# Reshaping a minibinder against a bacterial ATPase

The target is a bacterial ATPase, with this sequence: MFSIEVSSRSDAAVAAALSRRYAREHGLPARASAEVAVVVSELATNLVRHAGGRGWVELWREPEWLCIRSTDRGPGMADPSRLFSGREEGRPGPLPGESLGEGGAAVRRLSDSVHVANRDGGGLEVVARKRVVHEKRRQA

The starting minibinder is: DLRILSPKEEKDGIAVQAYLKEGGNIYLMDLFLTNSGKITFKVYNETKKEDADPKDVKEFVRQVKDHAREKMRVLKAMQ

Computed backbone of the complex, before any changes:
Amino acid sequence: MFSIEVSSRSDAAVAAALSRRYAREHGLPARASAEVAVVVSELATNLVRHAGGRGWVELWREPEWLCIRSTDRGPGMADPSRLFSGREEGRPGPLPGESLGEGGAAVRRLSDSVHVANRDGGGLEVVARKRVVHEKRRQA
Amino acid sequence: DLRILSPKEEKDGIAVQAYLKEGGNIYLMDLFLTNSGKITFKVYNETKKEDADPKDVKEFVRQVKDHAREKMRVLKAMQ
Repeated sequence: MFSIEVSSRSDAAVAAALSRRYAREHGLPARASAEVAVVVSELATNLVRHAGGRGWVELWREPEWLCIRSTDRGPGMADPSRLFSGREEGRPGPLPGESLGEGGAAVRRLSDSVHVANRDGGGLEVVARKRVVHEKRRQA
Repeated sequence: DLRILSPKEEKDGIAVQAYLKEGGNIYLMDLFLTNSGKITFKVYNETKKEDADPKDVKEFVRQVKDHAREKMRVLKAMQ
């Protein structure tokens, strides 16, 4: 596991680049590692935009998953439905774990699961997970 | 575990602080990377209250250096 503080747009770009390297070093092929970088970029940019410009991005491996967590220090989300602003009547909206503003679609599309929750002490937690295919086991 | 704080921008480079908890020790690292690419750093063992030999935490030092270099690269690209 590694954890980096994100306080600026340049921090977000750094987080994305280092997360790509982490994913490649921990068993993901180049394409999936690039997708990790996109997910991290969107999550970290959201921290800069919405959390008062402070937060953390963490990555770790589980047996079949690469896990990405973003945690902000802001007040959290009082009403998650506000992320669905501008929804048309009768049009299906994003799933709750996919309501991350402009970047949420990419996070949802490139992750196998996404969970969004308010933290007890305030702030928002997002966990995105990508499945790691087991073909890698025969080389390890 | 390893935590790297957001680099502080200075006129002549960037300062990076990082922290590692490993093997019952807490290590603190201060690194400065100049605009020309020169790195200076030191590692302190907070648990033992003494300077640490960078060779004892090679991967930590490498990761903080990589972070600093990537931050500098991004900052220059954004100019």

All structures and binding outcomes here are computed predictions, with no affinity measurements behind them.

## The binder's helix and opening strands

The predicted effect of His67→Tyr and Lys71→Gln on binding, judged against the starting design, is a large reduction. In the binder's helix, His67 rests on target Ile4 and Leu18, while Lys71 forms a salt bridge with target Asp11 and hydrogen bonds with Ser8 and Ser10. The variant cannot be placed reliably, but lost charge and a bulkier ring are both plausible causes.

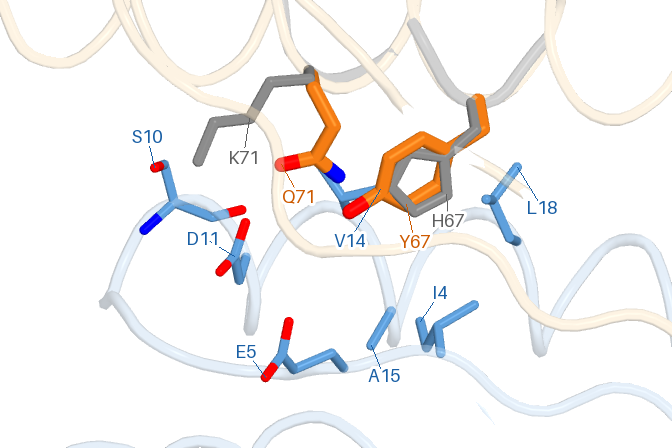
His67→Tyr and Lys71→Gln overlaid on the earlier pose, with old side chains gray, new ones orange and target residues, including Ile4, Asp11 and Leu18, blue. The close-ups each come from a single predicted structure, whose polar contacts are dashed; the text follows the consensus of the predictions, so the two can differ.

With Arg3→Met and Lys71→Thr, predicted binding goes down. Arg3, in the binder's first strand, lies against target Trp56. The new contacts are uncertain, though methionine lacks the positive charge that suits an aromatic face, and threonine cannot form a salt bridge with target Asp11.

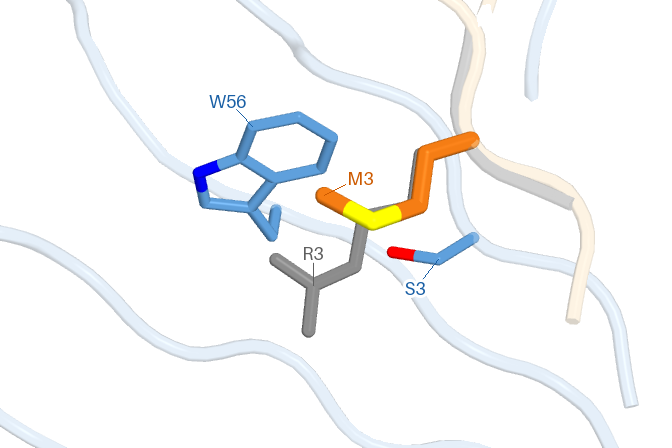
Arg3→Met overlaid on the earlier pose, near target Ser3 and Trp56.

Engineered into the starting design, Asp1→Glu, Glu9→Ala and Glu70→Trp are expected to loosen binding greatly. Binder Asp1 and Glu9 only graze the target, whereas Glu70 sits against target Val14 and Ala17. No dependable pose emerges; tryptophan may be too large to fit between the helices.

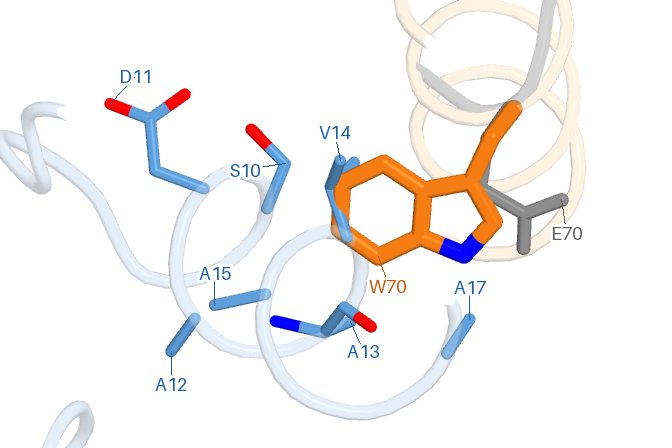
Glu70→Trp overlaid on the earlier pose, near target Val14 and Ala17.

Our model suggests that Glu9→Asp with Leu75→Tyr severely hinders recognition of the target. Glu9, in the binder's second strand, and Leu75, in its helix, merely brush target Ser10. The variant's placement is unclear, and these faint contacts do not explain the loss.

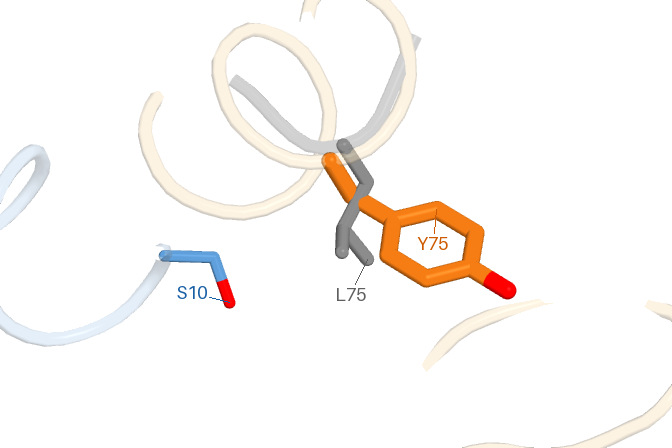
Leu75→Tyr overlaid on the earlier pose, near target Ser10.

Leu2→Ile, Arg62→Lys and Lys71→Glu together bring a probable large impairment. The first two replacements are conservative, but the third puts a negative charge where the binder meets target Asp11. Repulsion is a reasonable inference, although there is no trustworthy pose to confirm it.

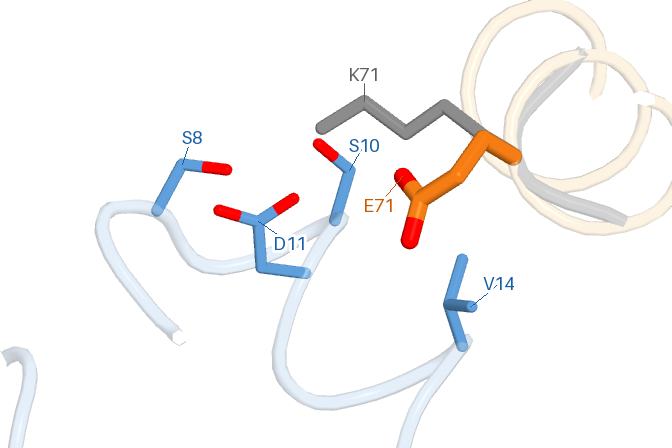
Lys71→Glu overlaid on the earlier pose, near target Ser8, Ser10 and Asp11.

The computed effect of Arg3→Met and Glu9→Arg on binding is a large reduction. The binder again gives up its arginine beside target Trp56 and finds no clear pose. Every variant altering binder Glu9 has fared badly, so it may matter more than its slight contact implies, but it never changes alone.

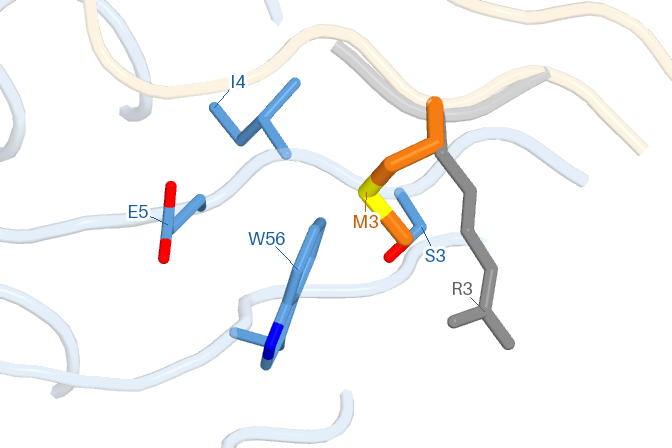
Arg3→Met overlaid on the earlier pose, near target Ser3, Glu5 and Trp56.

## Around the target's Arg21 and Glu25

Built into the starting design, Leu5→Val and Asp66→Glu tighten predicted binding, and both carry forward. In the binder's loop, Val5 makes less contact with target Trp56 than leucine does. In its helix, the longer Glu66 keeps the salt bridge to target Arg21 and adds packing against Leu18 and Arg21, though it approaches the like-charged Glu25. The extra packing may outweigh the costs in this setting.

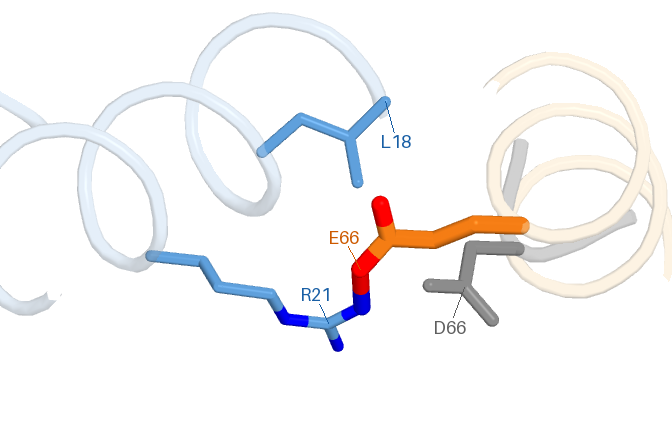
Asp66→Glu beside target Leu18 and Arg21.

Our model suggests that Leu2→Ile with Gln63→Tyr enhances recognition, making this the best design so far. Binder Ile2 keeps the backbone hydrogen bonding to target Ser3 and extends it to Met1, consistent with isoleucine's preference for strands. Where Gln63 has no steady contact, Tyr63 leans on target Phe2 and hydrogen-bonds to Glu25. Either replacement could supply the gain.

Nearby, binder Arg62 gains a salt bridge to target Glu25 and binder His67 reaches target Val14, while binder Glu66 leaves target Leu18.

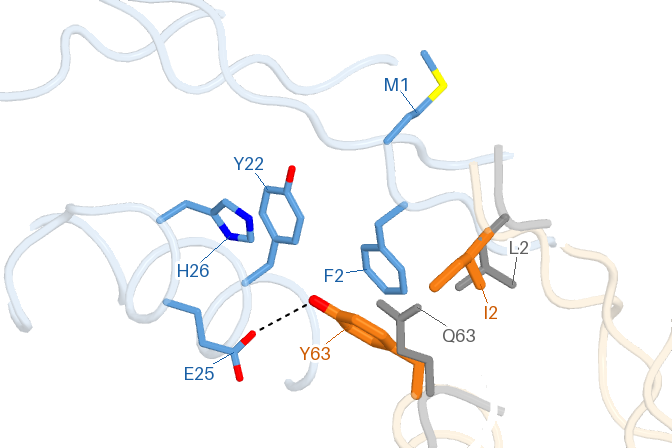
Leu2→Ile and Gln63→Tyr beside target Met1, Phe2 and Glu25.

For Tyr63→Phe, Glu66→Lys and His67→Arg, the forecast is a large impairment relative to the best design so far. The binder loses the hydroxyl that meets target Glu25, turns a positive charge toward Arg21, and brings a long, charged side chain to the target's hydrophobic Ile4, Val14 and Leu18. Any of these could contribute, and the new arrangement is unresolved.

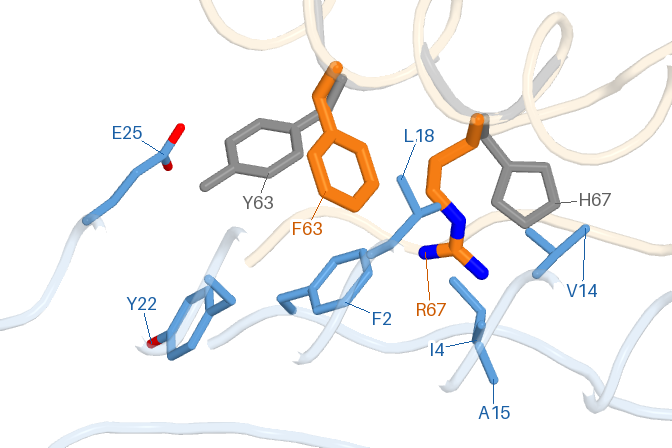
Tyr63→Phe and His67→Arg overlaid on the earlier pose, near target Phe2, Leu18 and Glu25.

## The target's strand edge and neighboring helix

With Ile2→Phe and His67→Ile, modelled binding drops sharply. The binder's new Phe2 retains the backbone pairing, but Ile67 touches only target Leu18, where histidine also reaches Ile4 and Val14. Binder Tyr63 and Val74 also lose their packing against target Phe2 and Val14, respectively. This patch seems to need a matching shape as well as a nonpolar surface.

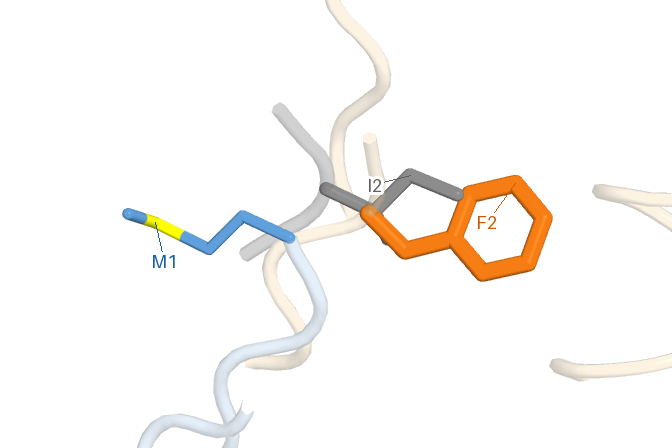
Ile2→Phe beside target Met1.

Introduced into the best design so far, Ser6→Gly and Leu75→Phe are predicted to weaken binding greatly. Ser6, in the binder's loop, hydrogen-bonds to target Glu5, Ser7 and Asp11, while binder Leu75 is peripheral. Glycine removes the hydroxyl and adds flexibility, which may be why no convincing pose appears.

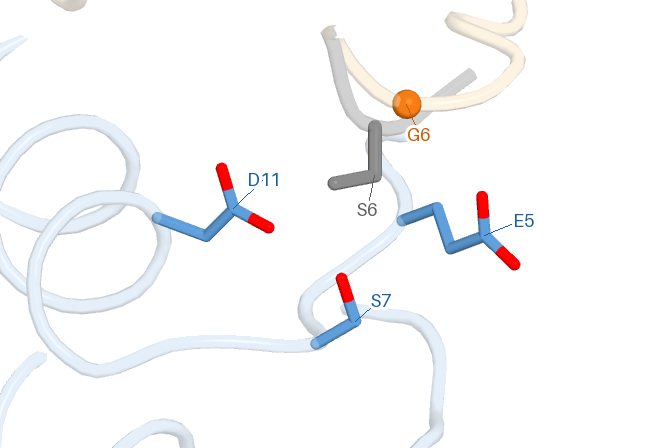
Ser6→Gly overlaid on the earlier pose, near target Glu5, Ser7 and Asp11.

Our model suggests that Asp1→Lys, Pro7→Thr and Glu70→Phe strongly hinder recognition. Beforehand, binder Asp1 lies against target Met1, and binder Pro7 skims target Asp11; afterward, the contacts are uncertain. A ring at position 70 may again crowd target Val14 and Ala17, and losing proline may slacken the loop.

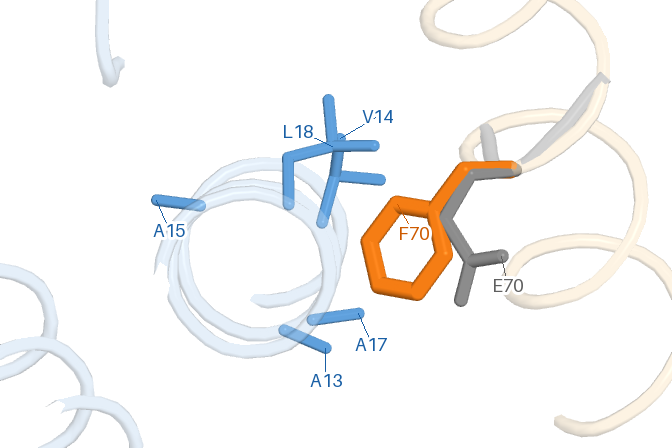
Glu70→Phe overlaid on the earlier pose, near target Val14 and Ala17.

Arg3→Ile, Arg62→Glu and Val74→Ile amount to a probable severe impairment. Binder Arg3 now hardly reaches the target, but Arg62 pairs with target Glu25, which glutamate would repel. Binder Val74 nestles against target Ser10, Ala13 and Val14, perhaps with little room to grow. Without a reliable pose, both explanations remain tentative.

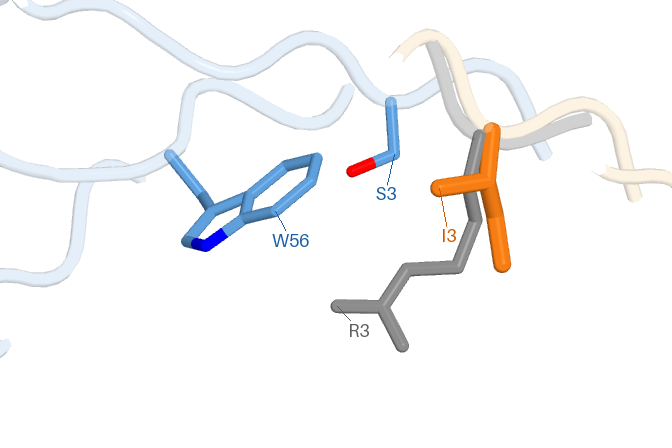
Arg3→Ile overlaid on the earlier pose, near target Ser3 and Trp56.

## The salt bridges and the binder's loop

The expected effect of Glu66→Asp and Lys71→Gln on binding, judged against the best design so far, is a large reduction. The pose is doubtful, but aspartate keeps the charge that suits target Arg21, whereas glutamine gives up the one that suits target Asp11. Losing the lysine therefore looks the likelier cause.

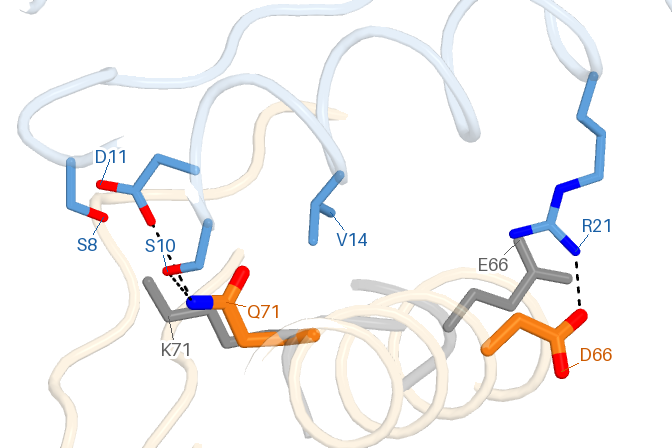
Glu66→Asp and Lys71→Gln beside target Ser8, Ser10, Asp11 and Arg21.

With Val5→Leu, Gln17→Glu and Glu66→Asp, predicted binding goes up, and all three carry forward. Binder Leu5 regains its packing against target Trp56, and Asp66 keeps the salt bridge to target Arg21 without glutamate's packing. Position 17, in the binder's third strand, has no steady target contact before or after.

This reverses an earlier favorable pair of replacements. Perhaps Glu66 offers less once its contact with target Leu18 is gone, although an indirect contribution from Glu17 is also possible.

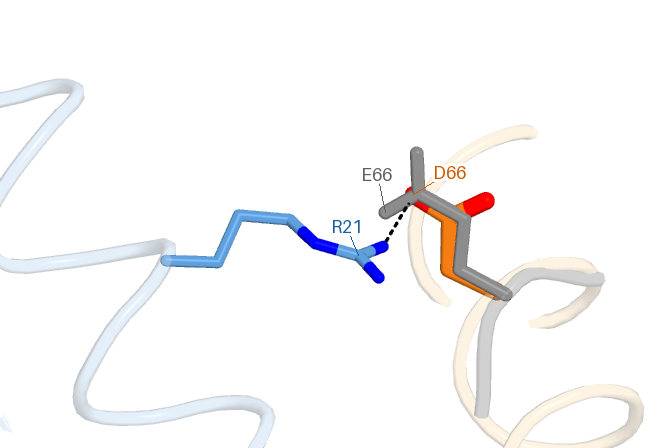
Glu66→Asp beside target Arg21.

Engineered into this updated design, Pro7→Lys and Glu70→Trp greatly loosen computed binding. The binder loses a rigid loop residue near target Asp11 and again presents a large ring to Val14 and Ala17. Its placement is unsettled, but crowding would fit all the aromatic replacements at position 70.

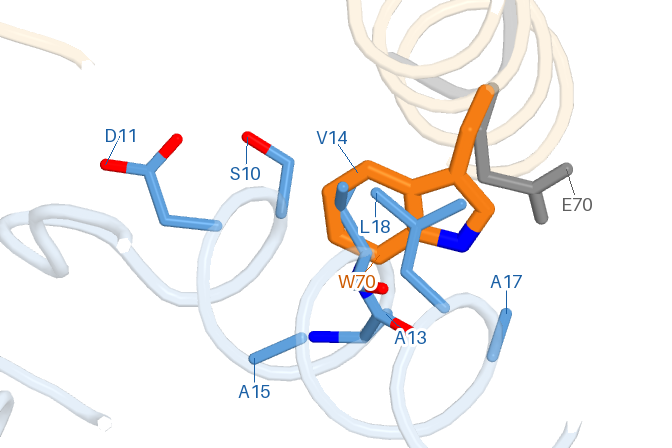
Glu70→Trp overlaid on the earlier pose, near target Ala13, Val14 and Ala17.

Our model suggests that Ile4→Gly, Leu5→Tyr and Lys8→Met badly hinder recognition. Binder Ile4 pairs its backbone with target Ser3 and Glu5 and touches Phe2, while binder Lys8 has no steady partner. Glycine could destabilize that strand, and tyrosine may fit target Trp56 less well than leucine, though the new contacts cannot be read with confidence.

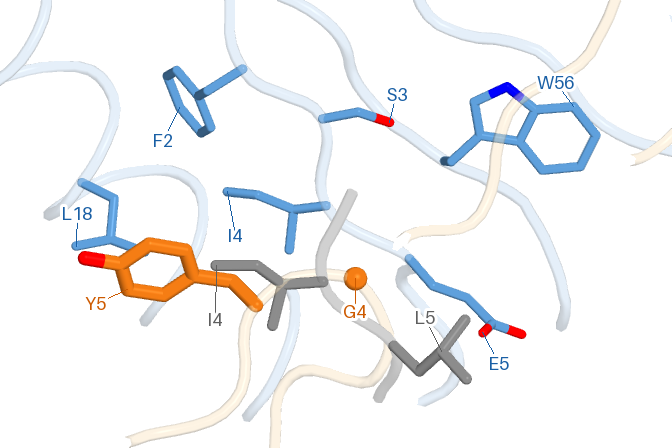
Ile4→Gly and Leu5→Tyr beside target Phe2, Ser3, Glu5 and Trp56.

## The whole interface

The best design overall carries Leu2→Ile, Gln17→Glu and Gln63→Tyr. It ranks far above the start in predicted binding, with a confidently modelled interface.

Its sequence is: DIRILSPKEEKDGIAVEAYLKEGGNIYLMDLFLTNSGKITFKVYNETKKEDADPKDVKEFVRYVKDHAREKMRVLKAMQ

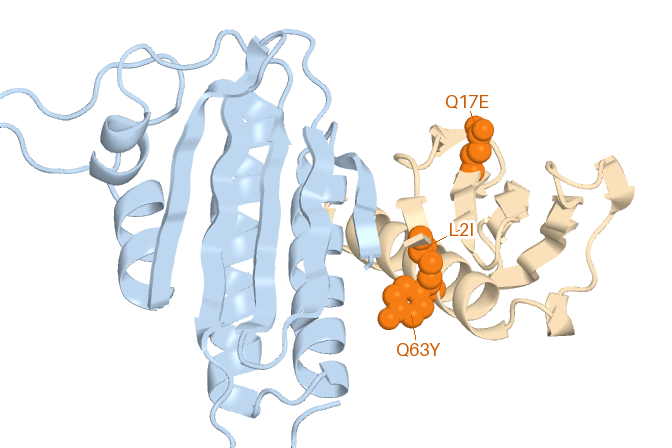
The final complex, with the target pale blue, the binder pale orange and side chains that differ from the start as orange spheres.

The predictions favor a binder that pairs a strand with the target's first residues and lays a helix alongside. Because replacements come in groups, individual preferences are inferred. Strand-forming isoleucines suit binder positions 2 and 4, followed by Leu5 against target Trp56 and a small hydroxyl at 6 for target Ser7 and Asp11.

Along the binder's helix, the predictions favor complementary charges: Arg62 for target Glu25, an acid at 66 for target Arg21, and Lys71 for target Asp11. Between them, the aromatic Tyr63 covers target Phe2, and His67 spans target Ile4, Val14 and Leu18. A slender Glu70 and compact Val74 fit around target Val14, with binder Met78 against target Arg9 and Ser10.

The changes to avoid, on these predictions, are removing or reversing those charges, replacing His67, putting aromatic rings at 70 or 75, and introducing glycine at 4 or 6.